# Editing a minibinder against an AraC-type DNA-binding protein

The target was an AraC-type DNA-binding domain-containing protein from Vibrionales.

Target sequence: MNYAIEFHDANYPFLNVAARKKALKHSLLSVVEGLALIKLGKHEYAIEPGQHFWIPQGCLSALTFLPNTRVTRCAFSVRLTDVFPQQAGYVEPSALLSALIEKLVTTKARSEHQLNLLAVVRHEVLTLKPALTRSALTDSINQWTPGCESRVSIELCLVLTMREARKMKLSGKKQSEIVAKLFDNNLGEYEQLCFLVFGEAL

Starting binder sequence: MSEKERIGREIGEELYEQLARLFSKYIAIGDYLWLYFLVPHLIRQFTRRLRRKGFSDDEIAYIVTRSLARGFAEGLRRIRRR

Backbone model:
Amino acid sequence: MNYAIEFHDANYPFLNVAARKKALKHSLLSVVEGLALIKLGKHEYAIEPGQHFWIPQGCLSALTFLPNTRVTRCAFSVRLTDVFPQQAGYVEPSALLSALIEKLVTTKARSEHQLNLLAVVRHEVLTLKPALTRSALTDSINQWTPGCESRVSIELCLVLTMREARKMKLSGKKQSEIVAKLFDNNLGEYEQLCFLVFGEAL
Amino acid sequence: MSEKERIGREIGEELYEQLARLFSKYIAIGDYLWLYFLVPHLIRQFTRRLRRKGFSDDEIAYIVTRSLARGFAEGLRRIRRR
């Protein structure tokens, strides 16, 4: 049995905002549906459906998964002696690696079959060439500010505004201040959007 | 055409396009809960924007109502085109 490599298929029905932290394992993140954002230094990168992103161990990042997002993640223990790619970035999986990721979604966890597939994935990821590129969407997200006209969709604008509201709450701001700044004093709208976007009150 | 009239037309066409996209997307996938919240949110944003540009409540109501009707019709047309 080999738990040095883990495969996860995760659904995010609601906005999920992770704190900035160093990765404990190397991982290959694949977005199946929705949108993931990863902040690396001063830039935030959009990972769209069909895209794959390598996050090496020790990478300082902050991940955001938008509502209705589904991802897969293949995580590799640092105890593995292979020399994994050391830079974070978008990757283009081989045809074999892409097929392996798809097959893993329907493969019984902890089965002998899964272990065999993950052993091949381990080797396939060693030749990945991570690169940081900037799509139009990535550029639009980096230019976005609360209350500013932007080229992002209204859905993304709403989600980013709610993420800002969460940030204000965690910094100790009162609800009245948040609603005044971000929602034009419309408390009812804010409360309903919290349940829509986070699935709960903030 | 005055500058105000041109600005109102441009903002109205932008609102129309955003509404057409929302109706097309969310009706097609049956996610009426998101649609229920997104359409009023979008309208509130465009209403505030029009007020900042000096449009009266009557002018805003005209622009918004026209864009909503056109956006809904176009949204349904895009679904049928699939």

All structures and effects of edits were computed, not measured.

## Mutant 1: Leu33Ile + Phe37Glu

Leu33Ile + Phe37Glu, in the binder's second helix, was predicted to be neutral, leaving the starting design as the baseline. Leu33 had rested against target Leu196, which Ile33 only grazed. Phe37 had covered target Gln192, Leu193 and Leu196, whereas Glu37 kept only Leu196. Binder His41 now reached target Leu193, perhaps offsetting the loss.

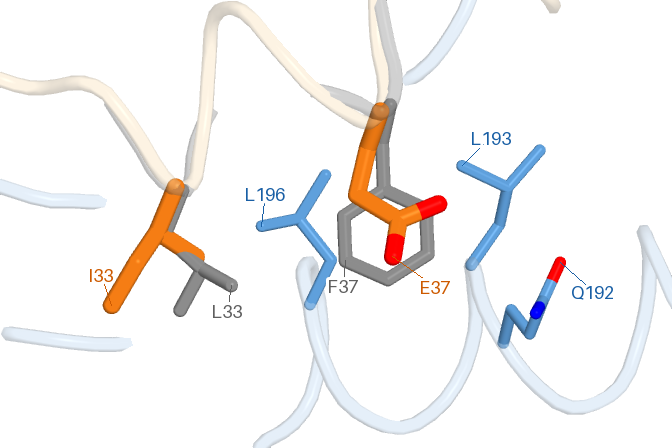
Leu33Ile + Phe37Glu with target Gln192, Leu193 and Leu196, showing old side chains in gray, new ones in orange and target residues in blue. These views use one predicted model apiece and draw its polar contacts as dashes; the description keeps to bonds found in a majority of the models.

## Mutant 2: Gln18Arg + Tyr26Leu

With Gln18Arg + Tyr26Leu in the first helix, predicted affinity fell sharply, and the binder could not be placed reliably. Gln18 had only brushed target Ile154, while Tyr26 had lain against target Glu155 and hydrogen-bonded to it. Leucine cannot form that bond, a plausible cause, although neither edit was tested alone.

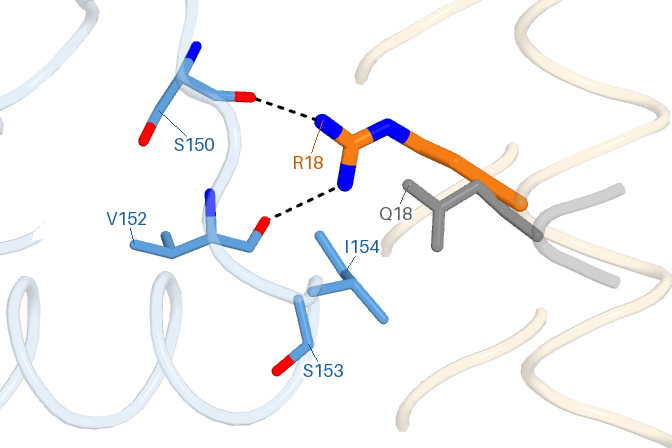
Gln18Arg with target Ser150, Val152, Ser153 and Ile154.

## Mutant 3: Gln18Arg + Pro40Arg

Gln18Arg + Pro40Arg was predicted to bind far better and became the baseline. Arg18 only skimmed target Val152 and Ile154. In the second helix, Pro40 had lacked a consistent partner, but Arg40 formed a salt bridge with target Glu189. Binder Trp34 and Leu38 also reached target Leu158, although binder Arg21 lost its bridge to target Glu155.

The new charge pair and the removal of a helix-disrupting proline may both have helped. Because Arg18 was tolerated here, Tyr26Leu became the likelier cause of the previous fall.

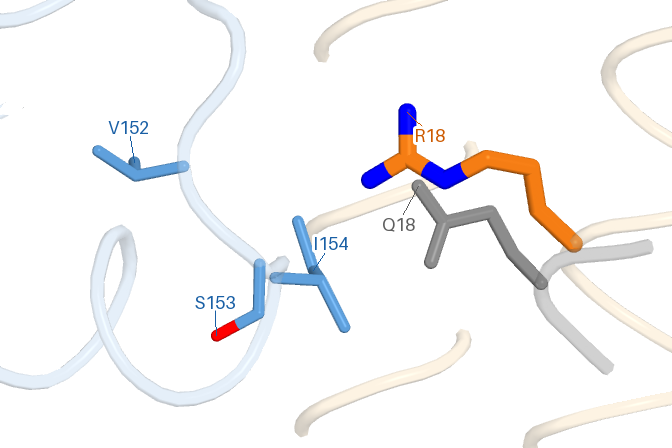
Gln18Arg with target Val152, Ser153 and Ile154.

## Mutant 4: Leu22Arg + Trp34Val

Leu22Arg + Trp34Val severely underperformed in silico, yielding no dependable bound arrangement. First-helix Leu22 had touched target Ile154, and second-helix Trp34 had covered target Leu158 and Val197. Placing a charge beside this nonpolar surface, shrinking the side chain that covered it, or both could explain the result.

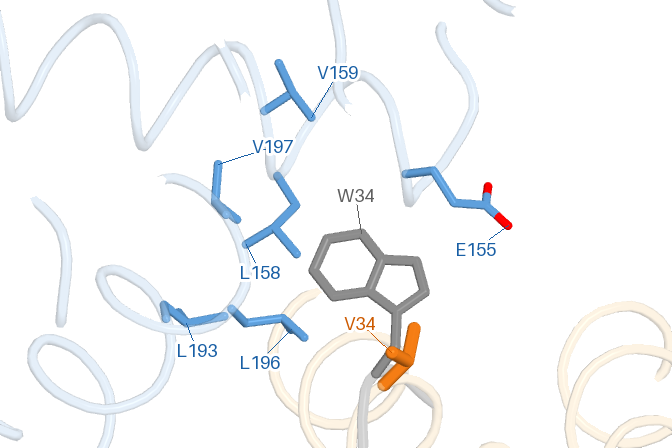
Trp34Val with target residues including Leu158, Leu196 and Val197.

## Mutant 5: Gln45Leu

Gln45Leu, in the second helix, was predicted to be beneficial and was carried forward. Glutamine had made only glancing contact with target Cys148, Ile154 and Cys157, whereas leucine settled against the target loop at Gly147 and Glu149. Binder Phe46 joined it against Glu149, and binder Arg18 and Arg48 gained hydrogen bonds to the target backbone at Glu149 and Lys181, respectively. The nonpolar side chain probably seated the helix more snugly.

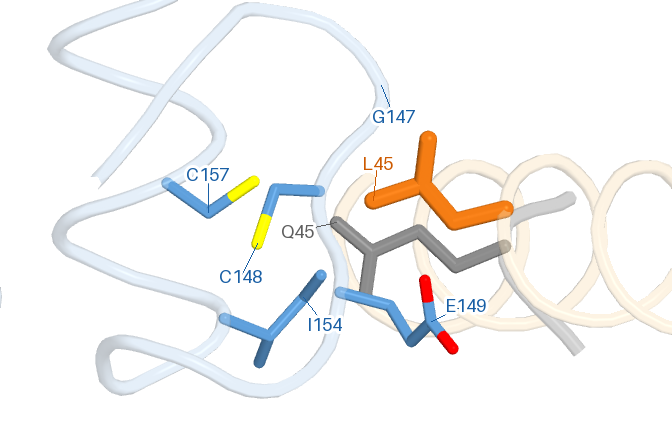
Gln45Leu with target Gly147, Cys148, Glu149, Ile154 and Cys157.

## Mutant 6: Arg18Trp + Arg48Glu

Arg18Trp + Arg48Glu was predicted to bind far worse than the baseline. Trp18 lay against target Ser153 and Ile154 but gave up the backbone bond to Glu149. In the second helix, Glu48 lost arginine's bond to the target's Lys181 backbone and its salt bridge with Asp184. The added aromatic contact apparently could not repay these polar losses.

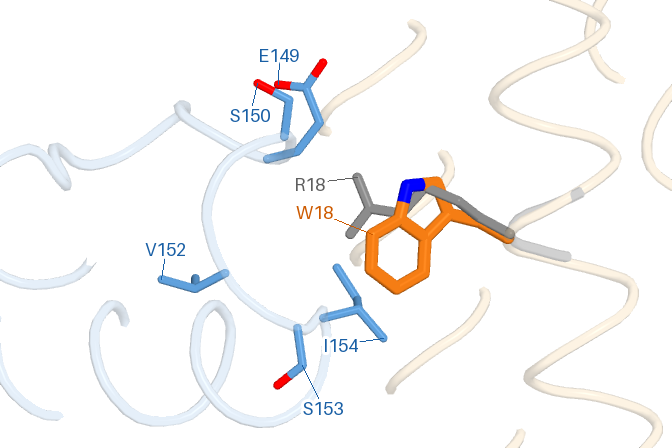
Arg18Trp with target residues including Glu149, Ser153 and Ile154.

## Mutant 7: Arg18Tyr + Leu22Asn

After Arg18Tyr + Leu22Asn, predicted affinity fell steeply. Tyr18 leaned on target Ile154 and bonded to its backbone instead of that of Glu149. The polar Asn22 lost leucine's contact with Ile154. As in mutant 4, removing Leu22 accompanied a large decline, suggesting a need for nonpolar character there, though a second edit clouded both cases.

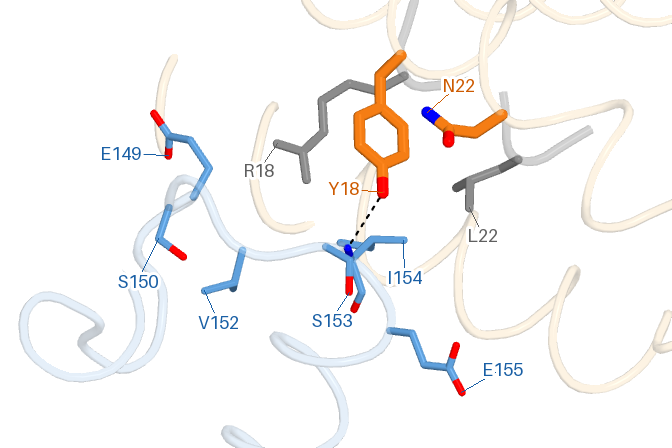
Arg18Tyr + Leu22Asn with target residues including Glu149, Ile154 and Glu155.

## Mutant 8: Leu33Tyr + Arg49Glu

Leu33Tyr + Arg49Glu left predicted affinity about level and was not adopted. Tyr33 met target Leu196 as leucine had. In the same helix, Glu49 lost arginine's salt bridge with target Glu149, but binder Arg18 exchanged its backbone bond for a salt bridge with that residue. This handover may have cushioned the charge reversal.

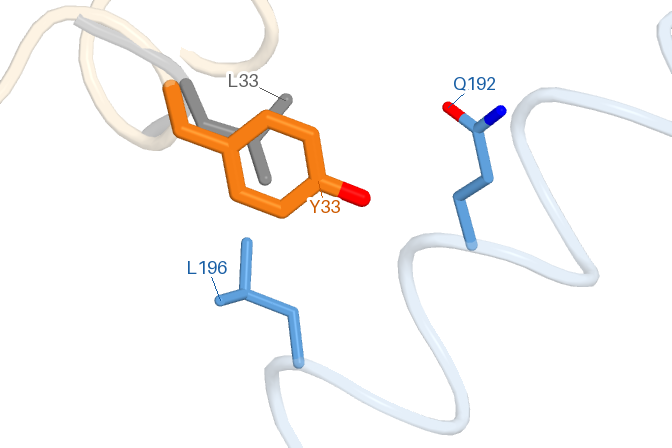
Leu33Tyr with target Gln192 and Leu196.

## Mutant 9: Arg44Tyr

Arg44Tyr, in the second helix, was predicted to be deleterious. Arg44 had stretched along target Phe183 and Asp184, forming salt bridges with Asp184 and Glu189. Tyrosine merely rested on Asp184, and binder Arg48 also lost its links to target Lys181 and Asp184. This lone edit suggested that the acidic patch favored a positive charge over an aromatic ring at position 44.

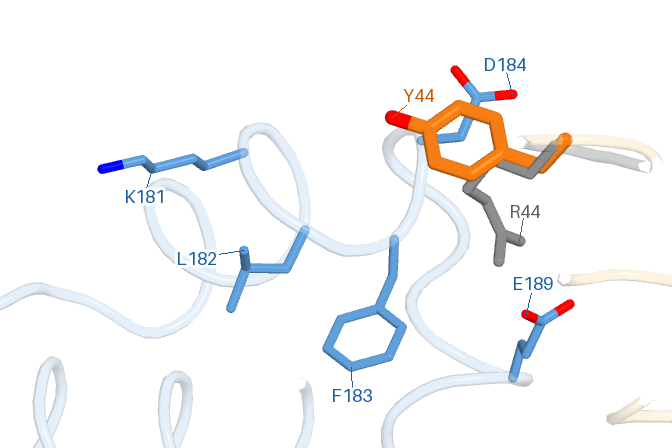
Arg44Tyr with target residues including Phe183, Asp184 and Glu189.

## Mutant 10: Arg40Tyr + His41Phe

Arg40Tyr + His41Phe roughly matched the baseline in silico and was not kept. Tyr40 traded the salt bridge with target Glu189 for close contact with it and a hydrogen bond to target Asn186. Phe41 retained histidine's contacts with target Ile154 and Leu158 and added Cys157 and Thr161. Meanwhile, binder Trp34 slipped off target Leu158 and Val197, so gains and losses may have cancelled.

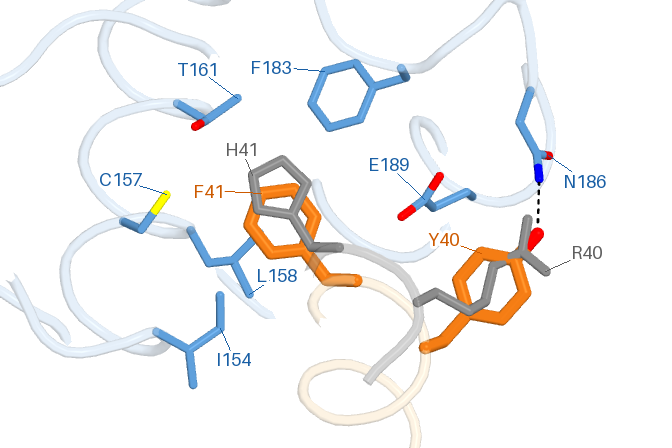
Arg40Tyr + His41Phe with target residues including Leu158, Thr161, Asn186 and Glu189.

## Mutant 11: Arg40Phe + Arg48Glu

Arg40Phe + Arg48Glu underperformed in silico. Phe40 touched target Glu189 but could not pair with its charge. Glu48 again let go of target Lys181 and Asp184, and binder Arg44 lost Asp184 too. Poorer charge matching across the acidic patch was a likely cause, though the two edits' shares could not be separated.

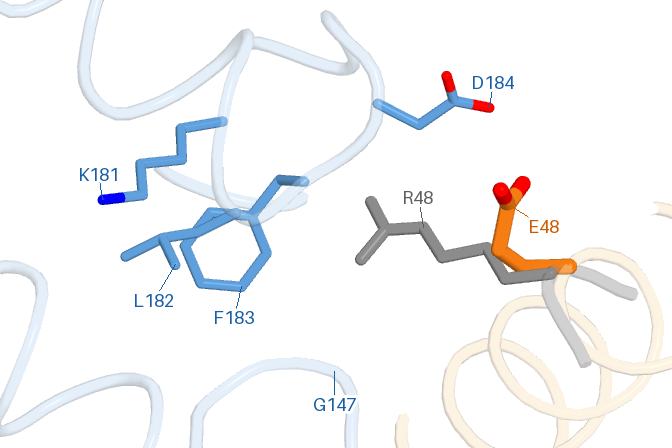
Arg48Glu with target residues including Lys181, Phe183 and Asp184.

## Mutant 12: Leu42Ala + Arg49Asn

With Leu42Ala + Arg49Asn, both in the second helix, predicted affinity rose, and this mutant became the baseline. The smaller Ala42 still touched target Ile154, while Asn49 lost the salt bridge with target Glu149 and scarcely reached it.

Binder Arg18 now lay against target Ile154 and shifted its backbone bonding from Glu149 to Ser150, and binder Arg21 regained its bridge to target Glu155. Shorter side chains may have let the first helix settle more favorably, but neither edit could be credited alone.

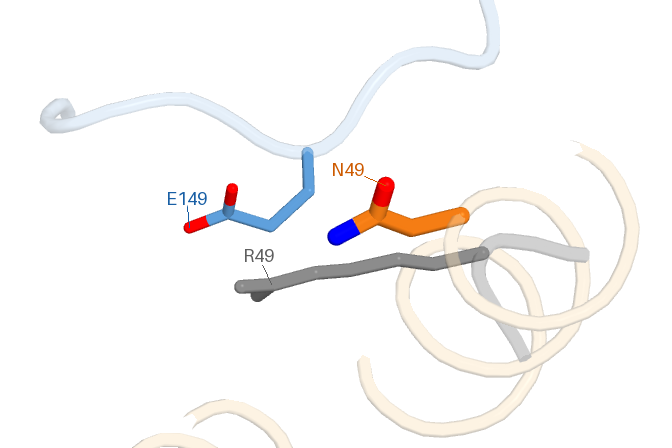
Arg49Asn with target Glu149.

## Mutant 13: Arg18Phe + Ala42Pro

Arg18Phe + Ala42Pro was predicted to be strongly deleterious, and the binder's placement became uncertain. Arg18 had paired with target Glu149 and bonded to the backbone of Ser150 and Val152, which a phenylalanine side chain cannot do. Proline may also have distorted the second helix where Ala42 had met target Ile154.

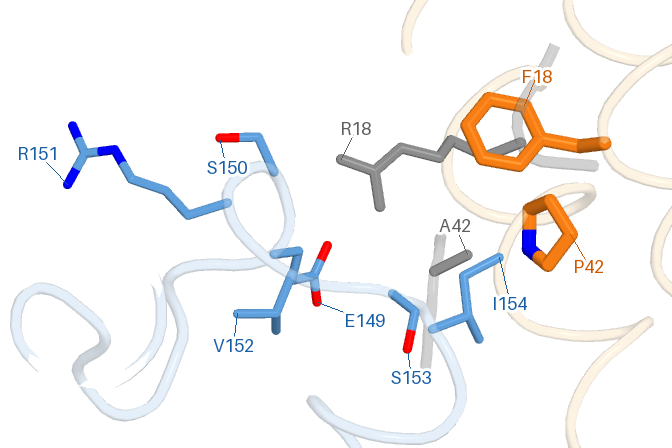
Arg18Phe + Ala42Pro with target residues Glu149 through Ile154.

## Mutant 14: Phe46Trp

Phe46Trp, in the second helix, was predicted to be neutral, so Phe46 stayed. The larger ring preserved contact with target Glu149 and extended to Ile154, while binder Arg52 gained a salt bridge with Glu149. The contacts did not explain why these additions brought no benefit.

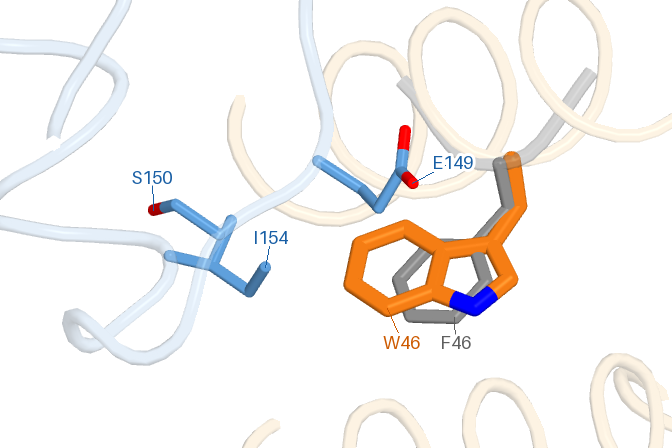
Phe46Trp with target Glu149, Ser150 and Ile154.

## Mutant 15: Leu38His

Leu38His was predicted to bind much worse. From the second helix, Leu38 had nestled against target Ile154, Glu155 and Leu158, and histidine no longer reached Ile154. Binder Trp34 also left target Leu158, and binder Arg21 lost its bridge to Glu155. A polar ring probably fitted poorly between the target's nonpolar side chains.

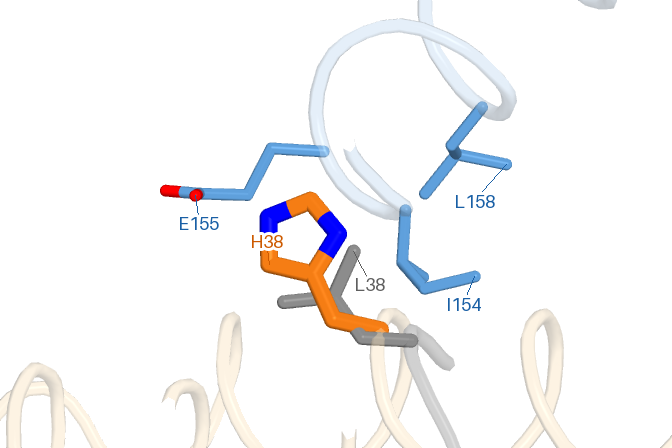
Leu38His with target Ile154, Glu155 and Leu158.

## Mutant 16: Leu38Gln + Arg44Glu

Leu38Gln + Arg44Glu brought a large fall in predicted affinity. Gln38 hydrogen-bonded to the backbone of target Glu155 but abandoned Ile154 and Leu158. Glu44 put a negative charge beside target Asp184 and Glu189, where arginine had formed salt bridges. Given the single edits in mutants 9 and 15, both changes plausibly contributed.

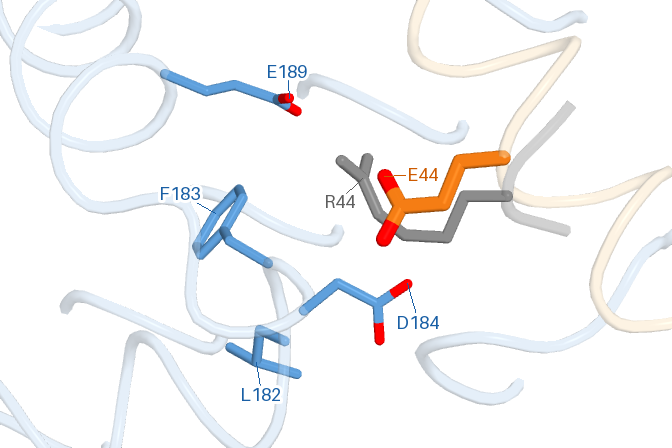
Arg44Glu with target Leu182, Phe183, Asp184 and Glu189.

## Mutant 17: Arg52Val

Arg52Val was predicted to bind about as well as the baseline and was not retained. Late in the second helix, Arg52 had only grazed target Gly147, Cys148 and Glu149, and valine made no lasting contact. There was apparently little to lose at this edge of the interface.

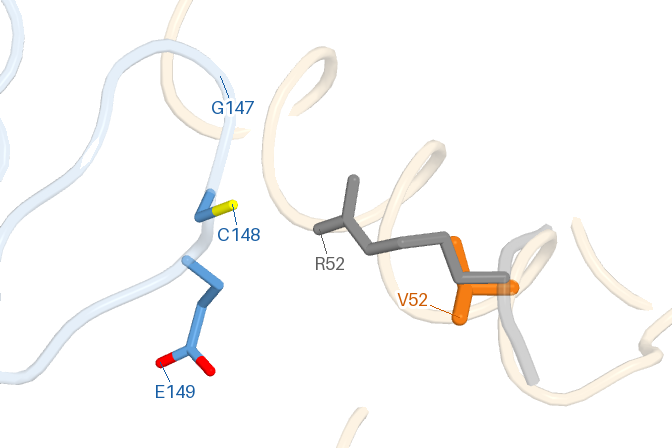
Arg52Val with target Gly147, Cys148 and Glu149.

## The final design

The best design was mutant 12, carrying Gln18Arg + Pro40Arg + Leu42Ala + Gln45Leu + Arg49Asn. It was predicted to bind far better than the starting design, with a confidently modelled interface.

Final binder sequence: MSEKERIGREIGEELYERLARLFSKYIAIGDYLWLYFLVRHAIRLFTRNLRRKGFSDDEIAYIVTRSLARGFAEGLRRIRRR

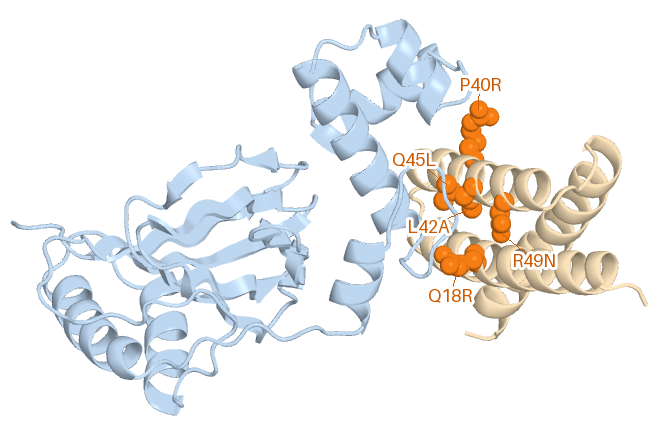
The whole final complex, with the target in pale blue, the binder in pale orange and side chains that differ from the start as orange spheres.

## What this target wants from a binder

The predictions favored nonpolar cover for target Ile154, Leu158 and Val197, supplied by binder Leu22, Trp34 and Leu38, with the clearest evidence for Leu38. A small alanine sufficed at binder position 42, and leucine was preferred to glutamine at 45, against the target loop from Gly147 to Glu149.

Around that core, they favored positive charges and hydrogen-bond donors facing the target's acidic residues. Binder Arg18 engaged target Glu149 and the nearby backbone, while binder Arg21, Lys25 and Tyr26 met target Glu155. Binder Arg40, Arg44 and Arg48 served the patch formed by target Asp184 and Glu189, although tyrosine was tolerated at 40 alongside Phe41. Binder positions 33, 37, 46, 49 and 52 also accepted the replacements tried.

The predictions argued most directly against a polar residue at binder position 38 and against removing the positive charge at 44. Paired edits further cautioned against aromatics at 18, polar or charged residues at 22, leucine at 26, valine at 34, proline at 42 and glutamate at 48.